Student: The target is the invasion protein IalB from Alphaproteobacteria: MDIRLMYSSARSTWYQFLTTGLLVVFAGTPLTRVDAQQLVPFGDVPATGNFSEAEIATRGRQPDRPLTYTPWRKVCFKATQEAGSKMVCRTTMNGKWDTGQIAIRVDLIERDGDPVARLQIFMPPGSFLQPGIKLTVDQGSPVQIPYVICLTNGCVAGSVATASLIHDLESGQMLVLETVNSNVVGVTNSLPLKEFAEVHQGAPAQIFEQRLEGDWEH

The starting design is a 65-residue minibinder: MKGDLDMSPAQIRALSYDQLEHLAGAREFNKDDVADSDEYDDDDVAEAKSDYEIVIKAYLKKFAK

The two are predicted to dock like this:
Amino acid sequence: MDIRLMYSSARSTWYQFLTTGLLVVFAGTPLTRVDAQQLVPFGDVPATGNFSEAEIATRGRQPDRPLTYTPWRKVCFKATQEAGSKMVCRTTMNGKWDTGQIAIRVDLIERDGDPVARLQIFMPPGSFLQPGIKLTVDQGSPVQIPYVICLTNGCVAGSVATASLIHDLESGQMLVLETVNSNVVGVTNSLPLKEFAEVHQGAPAQIFEQRLEGDWEH
Amino acid sequence: MKGDLDMSPAQIRALSYDQLEHLAGAREFNKDDVADSDEYDDDDVAEAKSDYEIVIKAYLKKFAK
Repeated sequence: MDIRLMYSSARSTWYQFLTTGLLVVFAGTPLTRVDAQQLVPFGDVPATGNFSEAEIATRGRQPDRPLTYTPWRKVCFKATQEAGSKMVCRTTMNGKWDTGQIAIRVDLIERDGDPVARLQIFMPPGSFLQPGIKLTVDQGSPVQIPYVICLTNGCVAGSVATASLIHDLESGQMLVLETVNSNVVGVTNSLPLKEFAEVHQGAPAQIFEQRLEGDWEH
Repeated sequence: MKGDLDMSPAQIRALSYDQLEHLAGAREFNKDDVADSDEYDDDDVAEAKSDYEIVIKAYLKKFAK
């Protein structure tokens, strides 16, 4: 398998993220120690640049490409079988093209003991990264989610998920995500939120336990 | 260019908590894509799963602290 070829299309943006992501975490609303210590600052660069918005307006927008959406599903992870182990939970929906390939994935990430949730959005390679992802619930106020890292099989946009955003996800109908493709054309994907509240507030569908071996593998 | 493909387990464990969170999600995405595709053989699936497990273990170790 040779997945390194995806690297070339996002090389300049990838390089840009590496040069800016050192000390500063993505400082949304809270100035808590968790936000400052835990966030990779790749996404602190504002993507409201004049080029991206004006260019998109000039080049137009594509109609929504139909996706098949998986149900929202919550899964949790913990280390070992120790009683009281903290969990990290992800509430996930995938949007898939008619080929079955994942066009977009959304994770809400929540960690036991951390009141600050995180949102991650995964895109396959080939997005124009500077504008980030524009996130809107229904007709509410949009939020810009910056790309934070690109890997061989795709890019991750991420930010703090505020309590207000989570409330909107739980009460809304559609999560509207606007991305920019490699031709600098706006692309909109609308993820249904119908079952998000029930799944998010409910028990996880599965808990994965990971053995922390490898003391000898280092 | 040589992002996560060139990282040793020691380099992965040295990543920050938030970097590991992003990497774990991205490798899970890759693992699922590889597993669902007819273009990959069993060795590719096993490699993608192993790549993911290395990262999720490192992430959980940092989270448990």

How does it sit on the target?

Tutor: Mostly through two helices. On binder helix 2, Asp18 and Glu21 pair with target Arg111, while the binder's Phe29 rests against target Ile102, Arg105 and Phe122. Helix 3 covers strands around target Phe77 and Val88. All structures and binding changes here are computed, with none confirmed by measurement.

Student: Taking that as the reference, binder Arg13 in helix 1 has no lasting target contact. Can I order R13K without worrying about losing binding?

Tutor: Yes, predicted binding holds steady. The pose shifts and the lysine forms a salt bridge with target Glu217, without evident benefit. The reference stays.

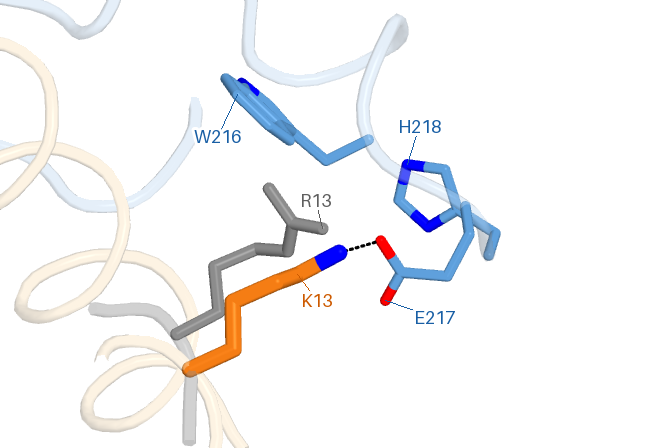
R13K beside target Trp216, Glu217 and His218, with the old side chain gray, the new one orange and target residues blue. Throughout, dashed lines are the polar contacts of just the one model drawn; the text counts only contacts that most of the models share.

Student: Binder Tyr40, in a loop, also lacks a consistent partner. If I introduce Y40A, does binding go down?

Tutor: No, it is predicted to stay level. The pose moves and alanine finds no partner either, so the ring seems dispensable in this reference.

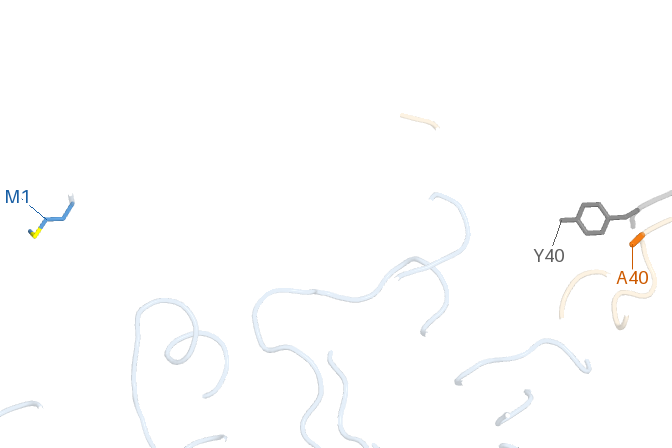
Y40A, shown with target Met1.

Student: Binder Glu28 in helix 2 forms salt bridges with target Arg90 and Arg105, close to target Asp107. Is E28N an improvement?

Tutor: Yes, a large predicted improvement, and it becomes the reference. Asparagine lies against target Arg90, which also gains a hydrogen bond from binder Tyr52. Relieving repulsion from the target's Asp107 probably outweighs the lost salt bridges.

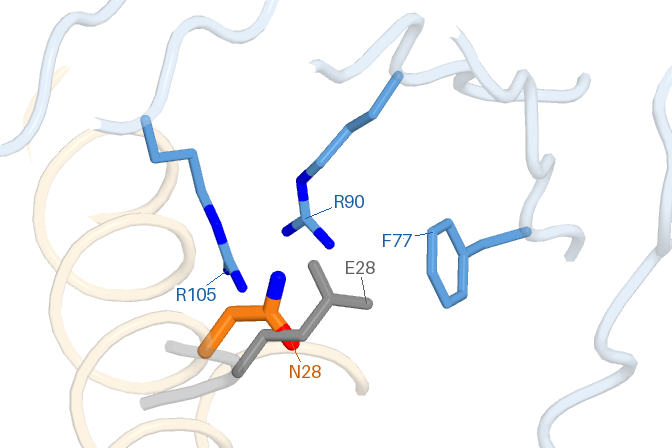
E28N among target Phe77, Arg90 and Arg105.

Student: Binder Phe63 in helix 3 touches target Lys86, Met87, Val88, Arg111 and Asp112. I need a binder at least as good as the reference. Does F63H clear that bar?

Tutor: Yes, it is predicted to match the reference, which stays. Histidine keeps most of that packing and hydrogen bonds to the backbone of target Met87, so a polar ring apparently serves too.

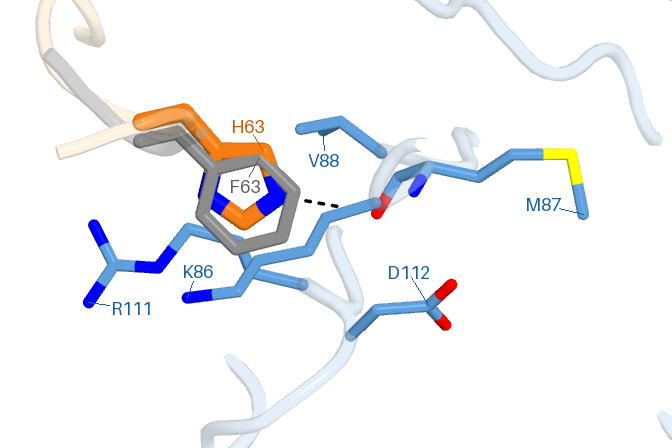
F63H with target Lys86, Met87, Val88, Arg111 and Asp112.

Student: Binder Phe29 sits in helix 2 against target Ile102, Arg105 and Phe122. How would you rate F29P?

Tutor: Most likely harmful, by the prediction. Proline still meets target Arg105 and Phe122 but loses Ile102, and the pose shifts. Both the smaller surface and proline's tendency to disrupt helices may contribute.

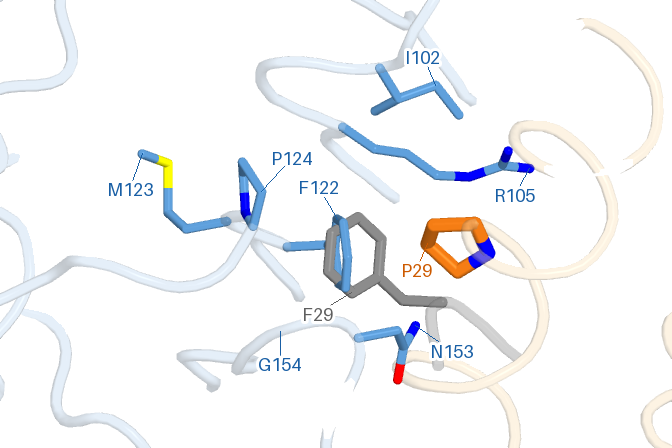
F29P facing target Ile102, Arg105 and Phe122.

Student: Next door, binder Asn30 hydrogen bonds to target Asn153. Can I order N30E without losing binding?

Tutor: Yes, binding is expected to hold. Glutamate touches target Asn153 without the hydrogen bond, which may be worth little or be offset by new contacts elsewhere. The reference keeps asparagine.

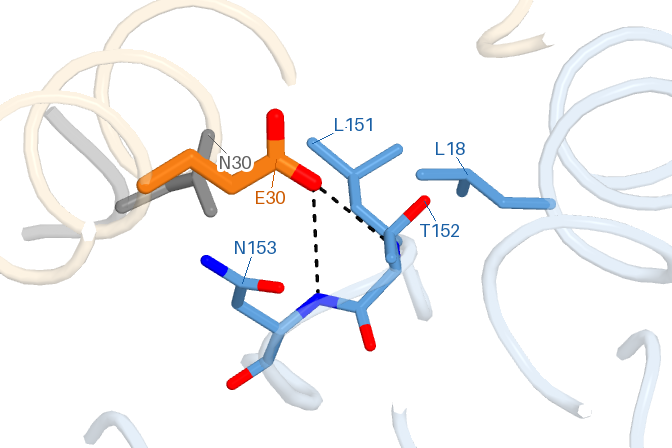
N30E near target Leu151, Thr152 and Asn153.

Student: Back to binder Phe63, whose ring lies between the target's Lys86 and Arg111 segments. If I introduce F63L, does binding drop?

Tutor: No, modelled binding is about the same. Leucine reaches only target Lys86 and Met87, suggesting that the ring's wider contacts are not essential.

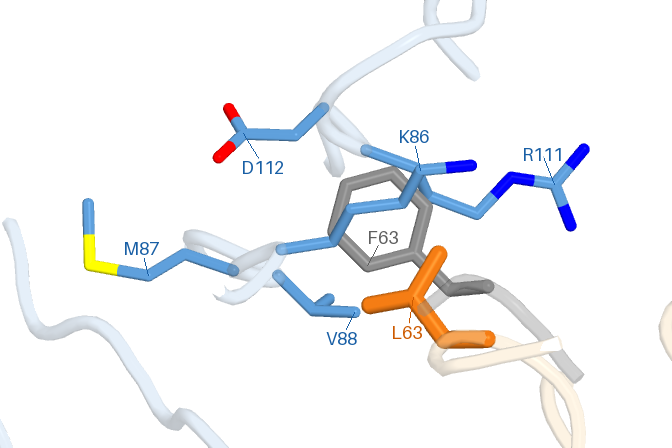
F63L with target Lys86, Met87, Val88, Arg111 and Asp112.

Student: Binder Asn28 leans on target Arg90. Does N28G improve binding?

Tutor: No, it is a large predicted regression. Glycine only grazes target Arg105, the pose changes, and binder Tyr52 loses its bond to target Arg90. Removing the charge is evidently not enough: the position probably needs a side chain, and glycine's flexibility may loosen the helix.

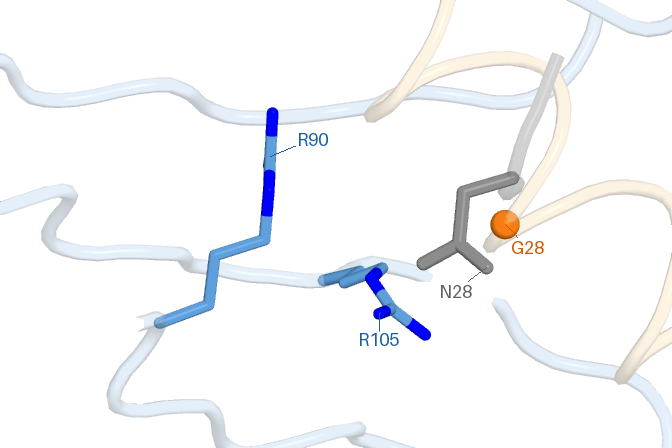
N28G beside target Arg90 and Arg105.

Student: F63Y adds a hydroxyl to the binder ring that touches target Met87, Asp112 and their neighbours. Is that design at least as good as the reference?

Tutor: Yes, they are about equal in prediction. Tyrosine contacts target Lys86, Val88 and Arg111 and hydrogen bonds to the backbone of Asp112. The site seems to accept varied bulky side chains, and phenylalanine stays.

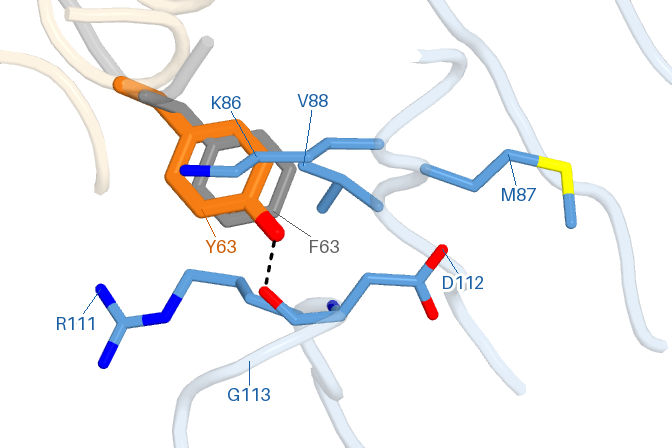
F63Y with target Lys86, Val88, Arg111 and Asp112.

Student: Binder Met1, in the opening loop, just brushes target Asn153. Rate M1Q.

Tutor: Most likely harmful, with a large predicted loss. Glutamine has no stable partner, and the binder shifts, separating its Asp4 from target Leu151 and its Asn28 from target Arg90. Methionine's faint contact does not explain so large an effect.

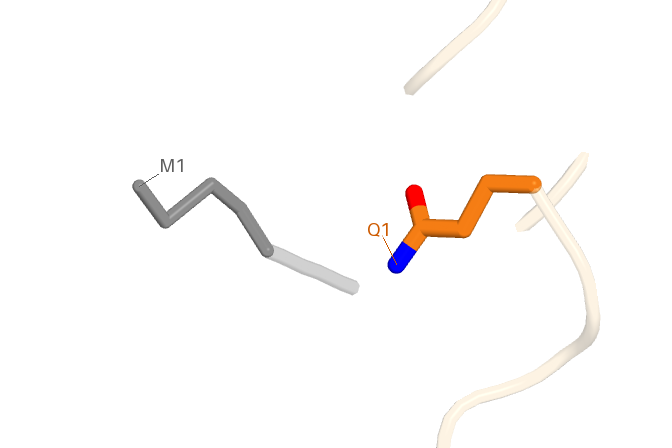
M1Q, with the old binder laid onto the new pose and no target residue close enough to draw.

Student: Binder Met7, also in that loop, lightly touches target Leu39. Is M7L safe to order?

Tutor: Yes, computed binding holds steady. Leucine makes no regular contact, so that light touch probably matters little. The reference is unchanged.

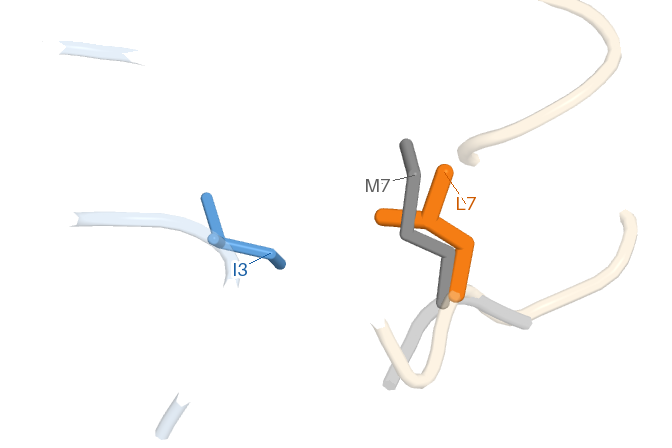
M7L with target Ile3, the old binder laid onto the new pose.

Student: Binder Gln11 in helix 1 rests on target Leu39. Does binding go down with Q11R?

Tutor: No, it is expected to stay about level. Arginine finds no steady partner and the pose shifts, so the added charge seems to offer nothing. It is not carried forward.

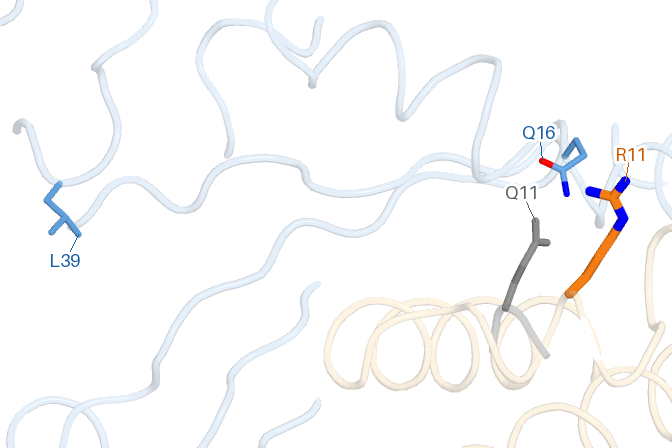
Q11R near target Gln16 and Leu39.

Student: Binder Gln19 in helix 2 lies against target Phe42. Does Q19L represent an improvement?

Tutor: No, predicted binding is far worse. The design cannot be placed reliably on the target, so there are no new contacts to interpret. Leucine beside an aromatic ring sounds reasonable, and the cause of the loss remains unclear.

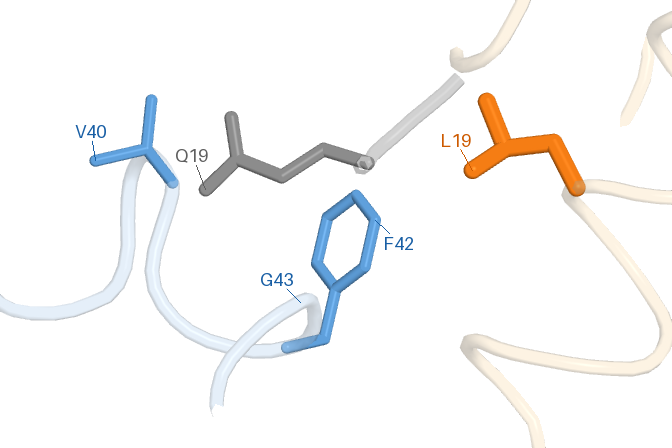
Q19L laid onto the earlier design's pose, with target Val40, Phe42 and Gly43.

Student: Binder Asp33 in helix 2 hydrogen bonds to target Asn153. Does D33Q at least match the reference?

Tutor: Yes, it is predicted to surpass it, making E28N+D33Q the reference. Glutamine lies against target Ile102 and hydrogen bonds to its backbone. In the shifted pose, binder Phe29 also reaches target Met123, Pro124 and Gly154. The longer, neutral side chain can donate a hydrogen bond, and may help seat that ring more fully.

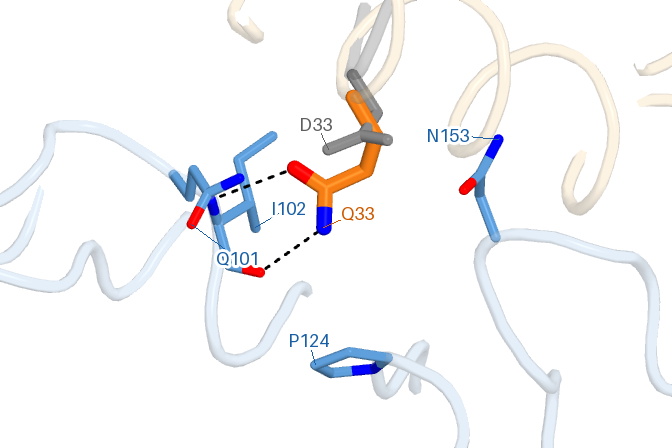
D33Q among target Gln101, Ile102, Pro124 and Asn153.

Student: Binder Asp4, in the opening loop, now hydrogen bonds to the side chain and backbone of target Thr152. How does D4M rate?

Tutor: Most likely neutral, according to the prediction. Methionine makes no lasting contact and the pose moves, bringing binder Gln33 to target Asn153 and binder Ile56 to target Gln210. These contacts may compensate, but the reference keeps aspartate.

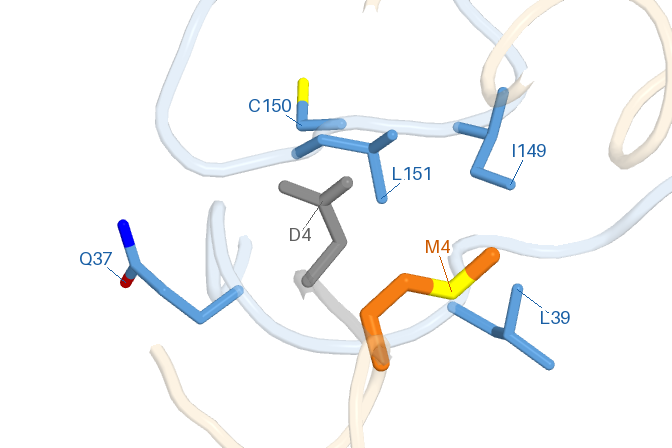
D4M with target Leu39, Ile149 and Leu151, the old binder laid onto the new pose.

Student: Binder Asp36 in helix 2 skims target Lys96, Gly100 and Ile102. Can I order D36A without losing binding?

Tutor: Yes, binding is predicted to improve, and E28N+D33Q+D36A becomes the reference. Alanine settles against target Gln101. It favors helices, and may also spare the cost of partly burying a charge that has no firm partner.

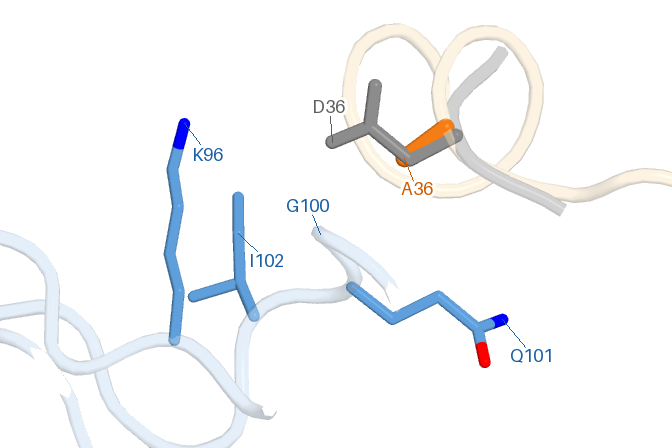
D36A beside target Lys96, Gly100, Gln101 and Ile102.

Student: Binder Tyr17 in helix 2 leans against target Arg111. If I introduce Y17L, does binding fall?

Tutor: No, predicted binding rises, and this design becomes the reference. Leucine keeps the contact, while binder Tyr59 gains a hydrogen bond to target Arg111 and binder Phe63 reaches target Ala79. The smaller side chain may let helix 3 fit more closely.

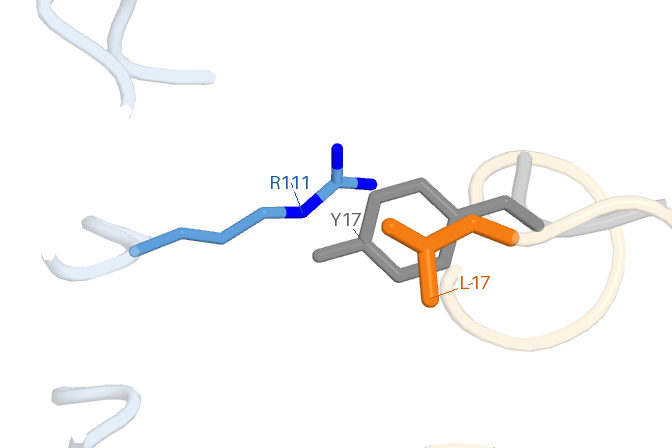
Y17L beside target Arg111.

Student: Binder Glu21 in helix 2 touches target Ile109, forms a salt bridge with target Arg111 and bonds through its backbone to target Gln120. Is E21Q an improvement?

Tutor: No, predicted binding is neither better nor worse. Despite a shift in pose, glutamine keeps those partners, with a hydrogen bond replacing the salt bridge. Shape and hydrogen bonding seem to matter more here than charge.

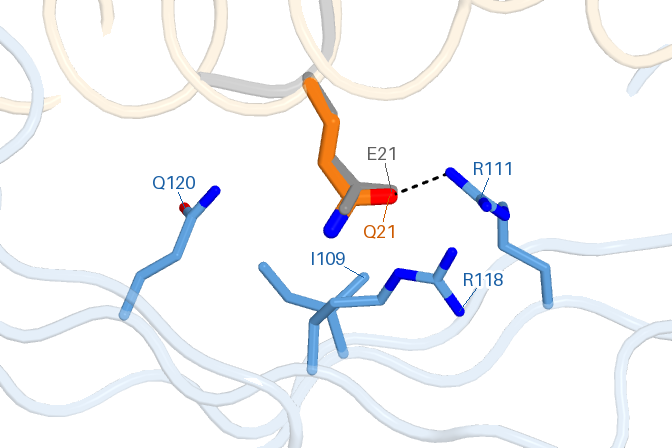
E21Q among target Ile109, Arg111, Arg118 and Gln120.

Student: Which design ranks highest overall?

Tutor: Y17L+E28N+D33Q+D36A, predicted to bind far better than the start, with a confidently modelled interface: MKGDLDMSPAQIRALSLDQLEHLAGARNFNKDQVAASDEYDDDDVAEAKSDYEIVIKAYLKKFAK

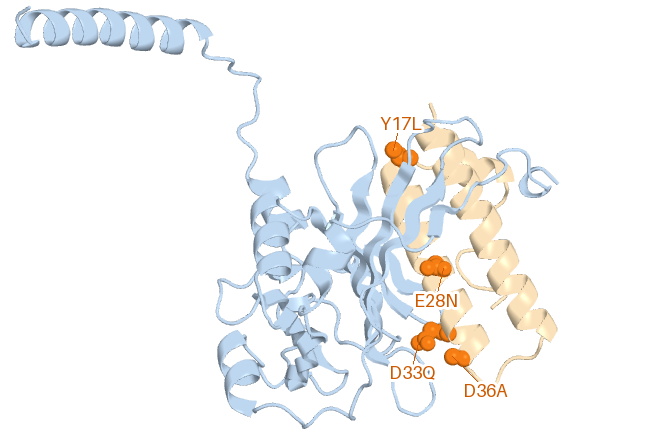
The whole final complex, with the target pale blue, the binder pale orange and the side chains that differ from the start as orange spheres.

Student: What does this target want from a binder?

Tutor: The predictions favor an interface carried by helices 2 and 3. On helix 2, they favor leucine at 17 against target Arg111, glutamate or glutamine at 21, and phenylalanine at 29 in the patch around target Ile102 and Phe122. Although the target offers several arginines, neutral residues beat acids at three binder positions: asparagine at 28, glutamine at 33 and alanine at 36.

On helix 3, binder Tyr59 and Leu60 cover target Val88 and Phe77, though no substitution tests them. Binder position 63 accepts phenylalanine, tyrosine, histidine or leucine.

The predictions argue against glycine at binder position 28 and proline at 29. They also favor keeping the binder's Met1 over glutamine and its Gln19 over leucine, for reasons the contacts leave open. A salt bridge alone is no promise of better predicted binding, so judge each charge by everything around it.